# Mutating a nanobody against the protease Prp

The target is the ribosomal processing cysteine protease Prp from Spirochaetota, or possibly one domain of it: MWLASEPSQVHIDIVLAPDGIIRRVRADGHAGKAAAGNNLLCAAITVLLRSLFESWSRYPGVTLDGAAARPGQLAFRLEAFDPALTATLRGGSDILLVGLAGLQREYPDGLVVEIE

The starting binder is a nanobody: QVQLQESGGGLVQPGGSLRLSCAASGLTIRLHTMGWFRQAPGKEREFVAMIVGLVNLTDYADSVKGRFTISRDNGKNTVYLQMDSLKPEDTAVYYCAAGKPSLRPVRGPEDFDSWGQGTQVTVSS

Predicted structure:
Amino acid sequence: MWLASEPSQVHIDIVLAPDGIIRRVRADGHAGKAAAGNNLLCAAITVLLRSLFESWSRYPGVTLDGAAARPGQLAFRLEAFDPALTATLRGGSDILLVGLAGLQREYPDGLVVEIE
Amino acid sequence: QVQLQESGGGLVQPGGSLRLSCAASGLTIRLHTMGWFRQAPGKEREFVAMIVGLVNLTDYADSVKGRFTISRDNGKNTVYLQMDSLKPEDTAVYYCAAGKPSLRPVRGPEDFDSWGQGTQVTVSS
């Protein structure tokens, strides 16, 4: 949970495996106070992250562990998946990364993405 | 371990073209930040071009914009630098470099963890 006096900046940490599939996402900063425009950024990030999570959770061969503990907090892990879904999950991973890169360009001071 | 092998350097007349290749092993160039740097004798290593592998964004030094093109073939795990309209001031050793996956362009040598041995490009009449 972020303090109310923290700058309105979203930090997203992503663990990306060598196969190009995201294994973990953690987004922090959605609960902070925001200047004009940061509400749009937070909404866009939420849609991207939640859409990936919900899409992946529908596949019977995918095991996700995740929670939206508070408004502005989203974290999930890909625990296991059927290898036949590799291309599907890589596609979802690519879309999320492209979307975040676009948001980072539109809001260069509002979003920091770190990939490990 | 990561290995980067440059090739394609040589001697060329002003106005000529060369294509440099960088074959990579030990990493997947689709996921990594890849770049080209150059170093002339007595000068510091300078940024030339880079590609953000994850999102296919490119960036170029002002001195080479419109003349040089970075590209890649993910199937061959190889990065290219097409150099057109070469000038004597382009004479340098060209280095291929690889860095961590990123979503944004980077230009500093400190942003790259792995380096090739370099290939000489000489532009002379």
């Amino acid at each position: 949970m972020w303090l109310a006096s923290e700058p309105s900046q979203v930090h997203i940490d992503i663990v990306l495996a060598p196969d190009g599939i995201i294994r973990r996402v953690r987004a922090d900063g959605h609960a902070g106070k925001a200047a004009a425009g940061n509400n749009l950024l937070c909404a866009a990030i939420t849609v991207l992250l939640r859409s990936l999570f919900e899409s992946w959770s529908r596949y019977p061969g995918v095991t996700l562990d995740g929670a939206a503990a508070r408004p502005g907090q989203l974290a999930f892990r890909l625990e296991a998946f059927d290898p036949a879904l590799t291309a599907t999950l890589r596609g979802g991973s690519d879309i999320l990364l492209v979307g975040l890169a676009g948001l980072q360009r539109e809001y260069p001071d509002g979003l920091v993405v770190e990939i490990e | 371990q990561v290995q980067l092998q440059e090739s394609g350097g040589g001697l060329v007349q002003p106005g000529g073209s060369l294509r440099l290749s960088c074959a990579a092993s030990g990493l997947t160039i689709r996921l990594h930040t890849m770049g080209w740097f150059r170093q002339a004798p007595g000068k510091e290593r300078e940024f030339v071009a880079m590609i953000v592998g994850l999102v296919n964004l490119t960036d170029y030094a002002d001195s080479v914009k419109g003349r040089f093109t970075i590209s890649r073939d993910n199937g061959k795990n190889t990065v290219y630098l097409q150099m057109d309209s070469l000038k004597p001031e382009d004479t340098a050793v060209y280095y291929c470099a690889a860095g961590k996956p990123s979503l944004r362009p980077v230009r500093g040598p400190e942003d790259f963890d792995s380096w090739g041995q370099g290939t000489q490009v000489t532009v002379s009449s």

The site combines helical target residues (R90, D94, L97, V98, L100, A101, Q104), strand residues (L16, V113, I115) and a loop from A17 to G20. Much of it is hydrophobic, and all three of the nanobody's binding loops, CDR1 to CDR3, reach it. Numbering runs sequentially along each chain and follows no antibody scheme.

Each trial mutates the running best, initially the starting binder. However believable they look, the structures and outcomes are computed and have not been measured.

## Trial 1: R104F

Binder R104, in CDR3, rests against target Q104. With phenylalanine there, predicted affinity is lower, and the mutation is dropped. The ring only grazes Q104, perhaps because it cannot follow that polar side chain as a flexible arginine can.

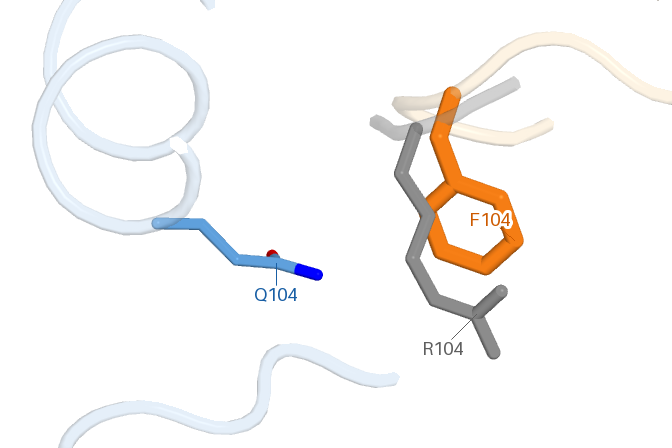
Binder R104F beside target Q104, with the old side chain gray, the new one orange and target residues blue. In every panel, a dashed line is a polar contact in that particular model; the text goes by what most predictions agree on, which may be fewer bonds.

## Trial 2: N56G and P101L

Binder N56, in CDR2, has no lasting target contact, while P101, in CDR3, lies against target I115. The pair is expected to enhance affinity and becomes the running best.

Leucine keeps the I115 contact, and the backbone of binder L103 gains a hydrogen bond to target Q104. Binder L31, L54 and L103 lose touch with target P18, L16 and L97, respectively. Removing a proline and adding a glycine may let the loops resettle, but neither mutation can be credited alone.

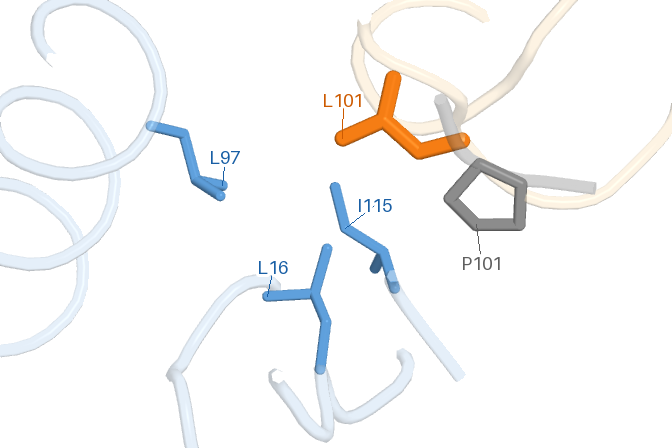
Binder P101L with target L16, L97 and I115.

## Trial 3: L54I

Binder L54, in CDR2, sits on target L97 and V98. Predicted affinity hardly moves with isoleucine, so leucine stays. The new side chain meets target D94 and L97, apparently an even trade along the helix.

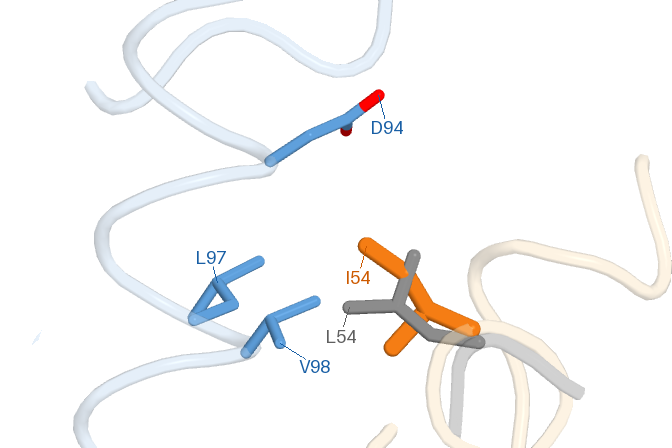
Binder L54I with target D94, L97 and V98.

## Trial 4: R30K and L103I

Binder R30, in CDR1, forms a salt bridge with target D94, near the like charge of target R90. Binder L103 touches target L100, A101, V113 and I115, and its backbone bonds to Q104.

The double mutant is far inferior by the score and is discarded. It yields no reliable pose, so the cause could be lysine's shorter reach, isoleucine's branching near the backbone, or both.

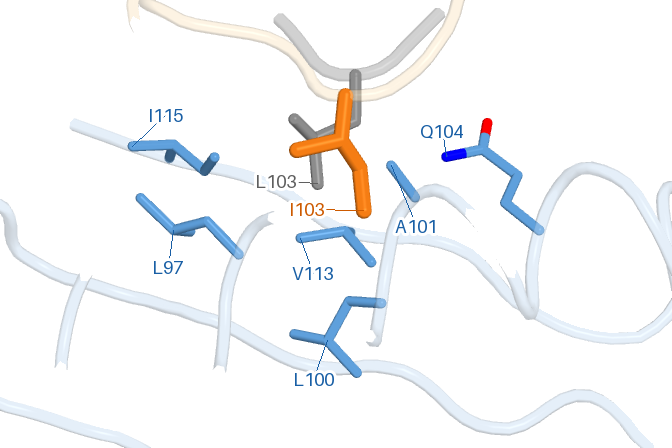
Binder L103I with target L100, A101, Q104, V113 and I115.

## Trial 5: L54F and L101H

Binder L54 covers target L97 and V98, and binder L101 covers target I115. Predicted affinity is much lower, and both leucines stay.

Phenylalanine contacts target L16, D94 and L97, and histidine contacts target L16 and I115. Binder L31 and L57 pick up target P18 and R105, respectively, while binder L103 loses its hydrogen bond. That loss, or a polar histidine against hydrophobic residues, may outweigh the added contacts.

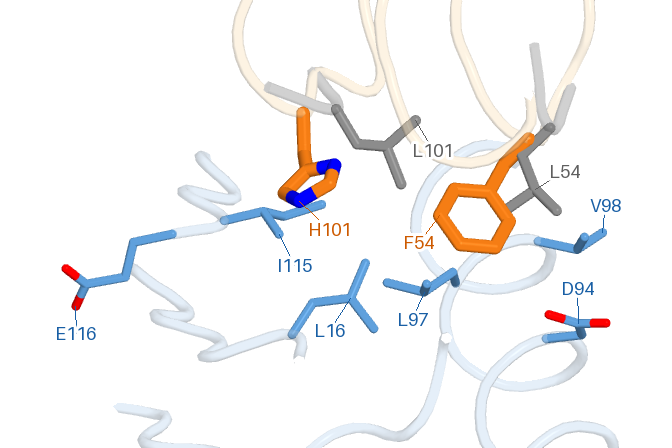
Binder L54F and L101H with target L16, D94, L97, V98 and I115.

## Trial 6: F112Y

Binder F112, in CDR3, makes no persistent contact with the target. The variant is level by the score and is not kept. Tyrosine does not engage the target either, which probably explains the indifference.

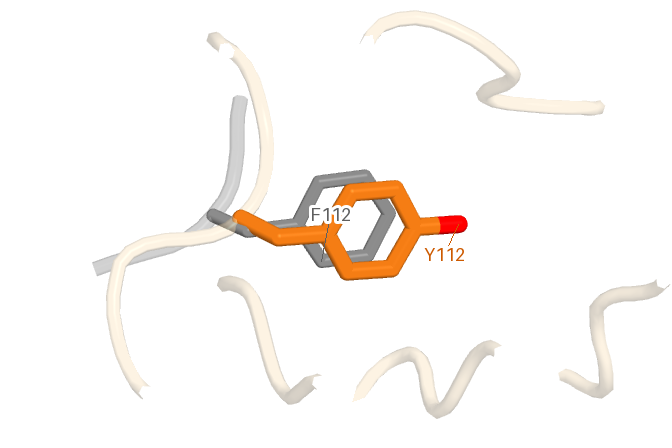
Binder F112Y, with no target residue near enough to draw.

## Trial 7: G53A

Binder G53, in CDR2, has no regular partner on the target. Predicted affinity is higher with alanine, which joins the running best. Alanine makes no lasting contact itself, but its neighbor L54 now reaches target D94. The added methyl group may restrict the backbone and hold the loop in a useful shape.

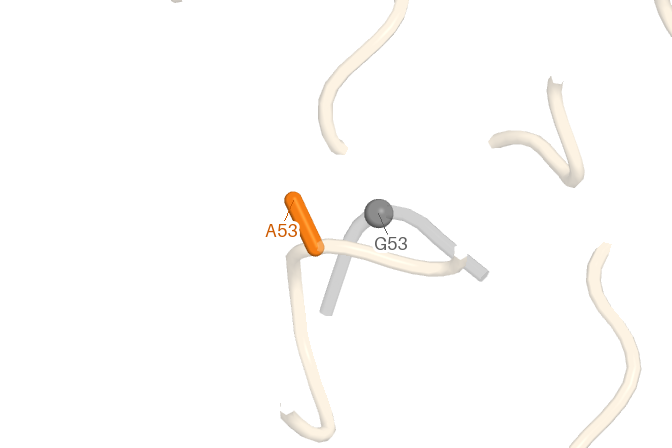
Binder G53A, with no target residue within drawing distance.

## Trial 8: L31W and L103I

Binder L31, in CDR1, leans on target P18 and G20, while binder L103 spans target L100, A101, V113 and I115. Together the mutations are expected to reduce affinity sharply, and neither is kept. No dependable pose emerges. L103I is shared with trial 4, which makes it a suspect, but tryptophan's bulk could also be responsible.

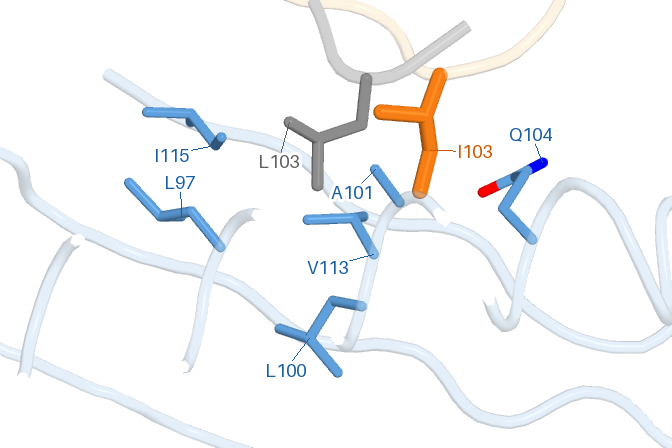
Binder L103I among target L97, L100, A101, V113 and I115.

## Trial 9: L54I alongside A53

Binder L54 now touches target D94 and L97. Isoleucine leaves predicted affinity about the same, and the running best stands. Only the D94 contact remains, suggesting that this position need not be the one to cover L97.

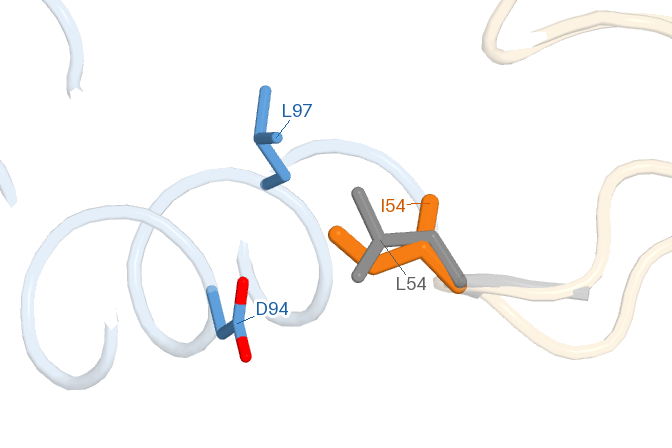
Binder L54I with target D94 and L97.

## Trial 10: L103Y

Binder L103 lies between the target's helical L100 and A101 and its strand residues V113 and I115. Tyrosine is far inferior by the score and is set aside.

It retains those contacts, adds target Q104 and forms a hydrogen bond to the backbone of target L97, while binder L54 loses target D94. The larger ring may fit only by shifting the nanobody, at a cost the hydrogen bond does not repay.

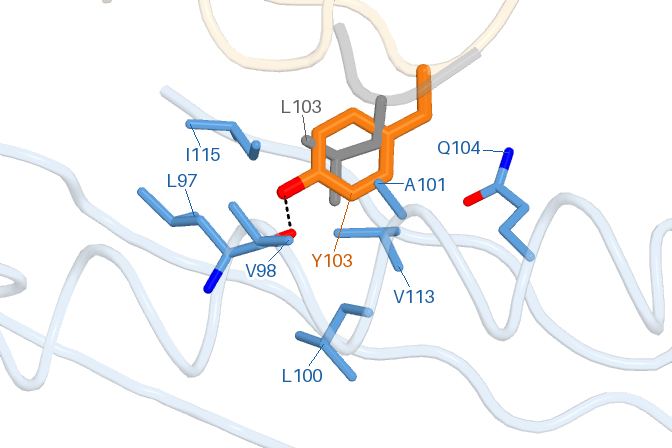
Binder L103Y with target L97, L100, A101, Q104, V113 and I115.

## Trial 11: T58I

Binder T58, in CDR2, lacks a stable target contact. No appreciable change in affinity is expected, and threonine remains. Isoleucine also finds no partner, so its extra hydrophobic surface presumably goes unused.

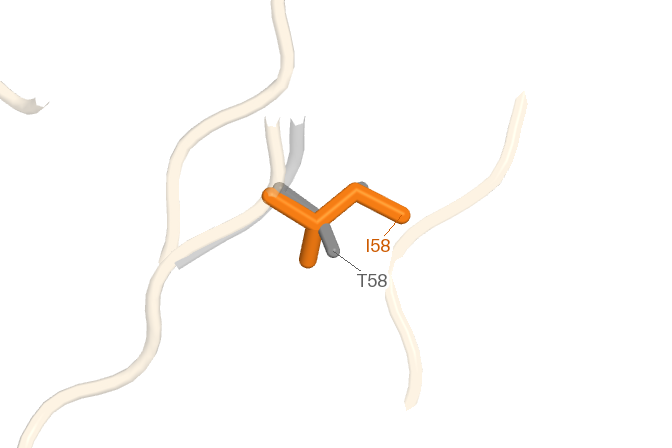
Binder T58I, with no target residue close enough to show.

## Trial 12: L103F

Phenylalanine replaces binder L103 against target L100, A101, V113 and I115. Predicted affinity is far lower, so leucine is retained. The ring keeps these partners and adds target L97, but binder L54 again loses target D94. This points to ring size or shape, more than the hydroxyl, as tyrosine's likely problem.

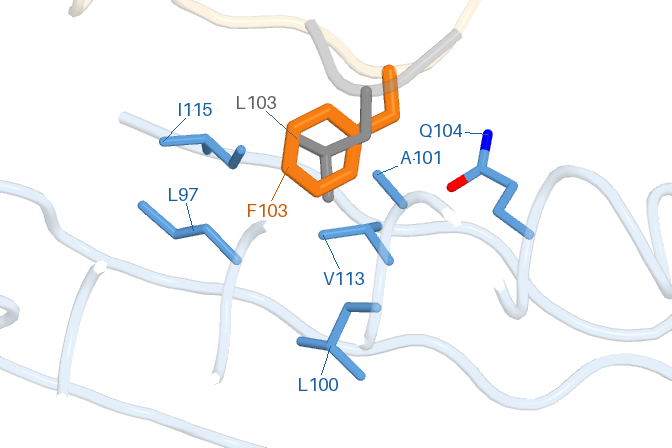
Binder L103F with target L97, L100, A101, V113 and I115.

## Trial 13: R30T and R104Y

Binder R30 pairs with target D94 near R90, and binder R104 rests on target Q104. Replacing both is expected to reduce affinity greatly, and the arginines stay.

Threonine has no sustained target contact, whereas tyrosine keeps Q104 and adds a hydrogen bond to target E114. The lost salt bridge is a plausible cause, although the two effects cannot be separated.

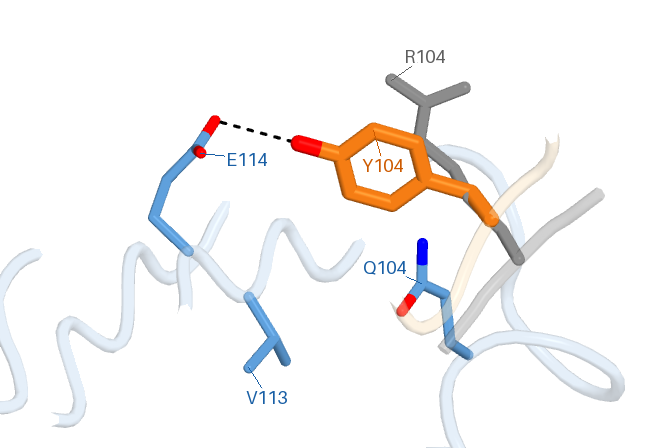
Binder R104Y with target Q104, V113 and E114.

## Trial 14: L101I

Binder L101 lies against target I115. The isoleucine variant roughly ties with the running best by the score and is not adopted. It preserves the contact, so either aliphatic shape seems to serve.

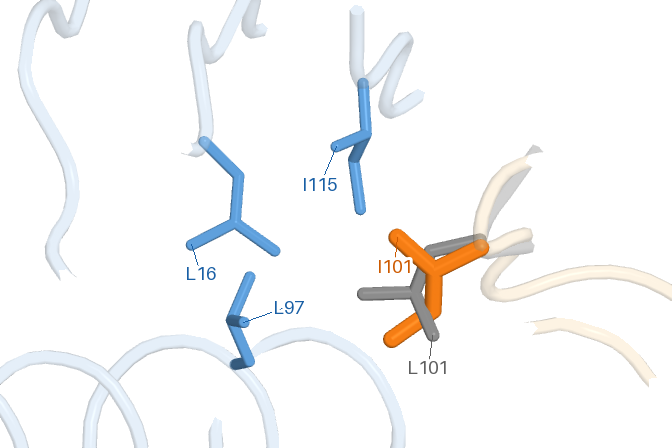
Binder L101I with target L16, L97 and I115.

## Trial 15: L31F and L54W

Binder L31 meets target P18 and G20, and binder L54 meets target D94 and L97. By the score, the aromatic pair is far inferior, and it is dropped. The nanobody cannot be placed with confidence, so crowding at either position is only a guess.

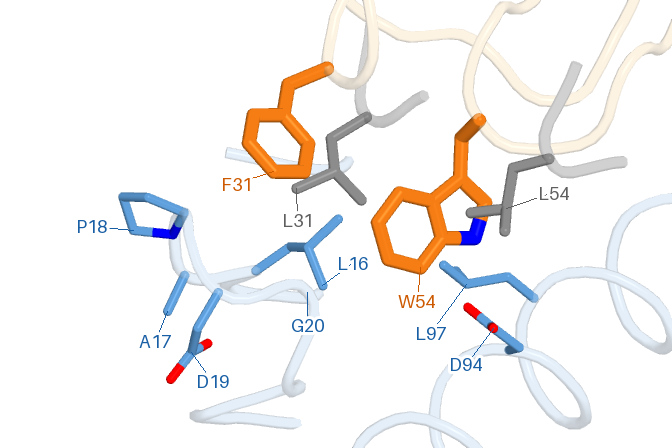
Binder L31F and L54W with target L16 through G20, D94 and L97.

## Trial 16: L103Q

Binder L103 contacts the nonpolar target residues L100, A101, V113 and I115. Glutamine gives much lower predicted affinity, leaving the running best unchanged. There is no trustworthy pose to inspect, but burying an amide among these side chains would probably be costly.

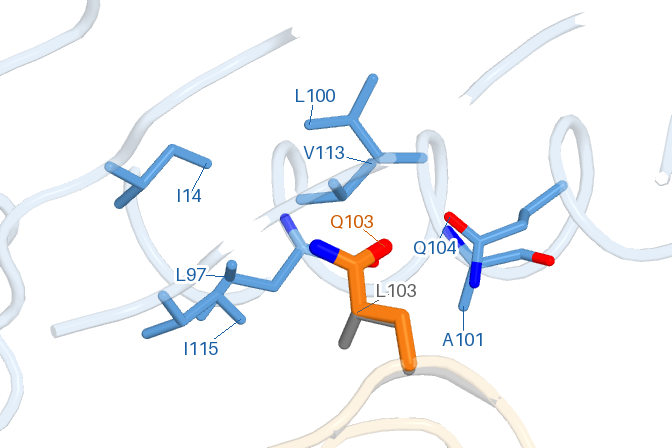
Binder L103Q, laid onto the earlier design's pose, with target L97, L100, A101, V113 and I115.

## The final design: G53A, N56G and P101L

The best design overall carries the mutations from trials 2 and 7: QVQLQESGGGLVQPGGSLRLSCAASGLTIRLHTMGWFRQAPGKEREFVAMIVALVGLTDYADSVKGRFTISRDNGKNTVYLQMDSLKPEDTAVYYCAAGKLSLRPVRGPEDFDSWGQGTQVTVSS

It is far superior to the start by the score, although its modelled interface is only moderately confident.

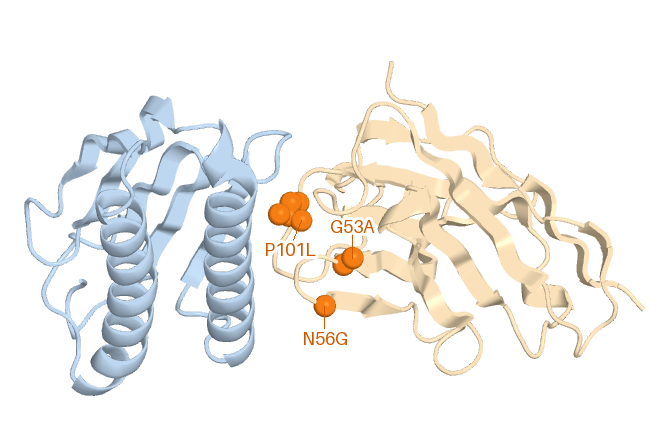
The whole final complex, with the target pale blue, the binder pale orange and side chains that differ from the start as orange spheres.

## What this target wants from a binder

The predictions favor aliphatic side chains on the target's hydrophobic helix and strand. The clearest preference is for leucine at binder position 103, against target L100, A101, V113 and I115. Leucine and isoleucine serve about equally at binder 101, on target I115, and at binder 54, on the helix. Binder V55, never varied, covers target L97, V98 and A101, and binder L31 covers target P18 and G20.

Around this patch, the favored design keeps binder R30 paired with target D94, though R30 is never mutated alone, and arginine is preferred to phenylalanine at binder 104. Alanine is preferred to glycine at binder 53, so a residue without direct contacts can still matter.

The predictions argue against aromatic rings or glutamine at binder 103. Evidence from paired mutations also cautions, less firmly, against isoleucine there, rings at 31 and 54, and histidine at 101. Several variants gain contacts yet have much lower predicted affinity, so a side chain that fits appears to be worth more here than one that touches more of the target.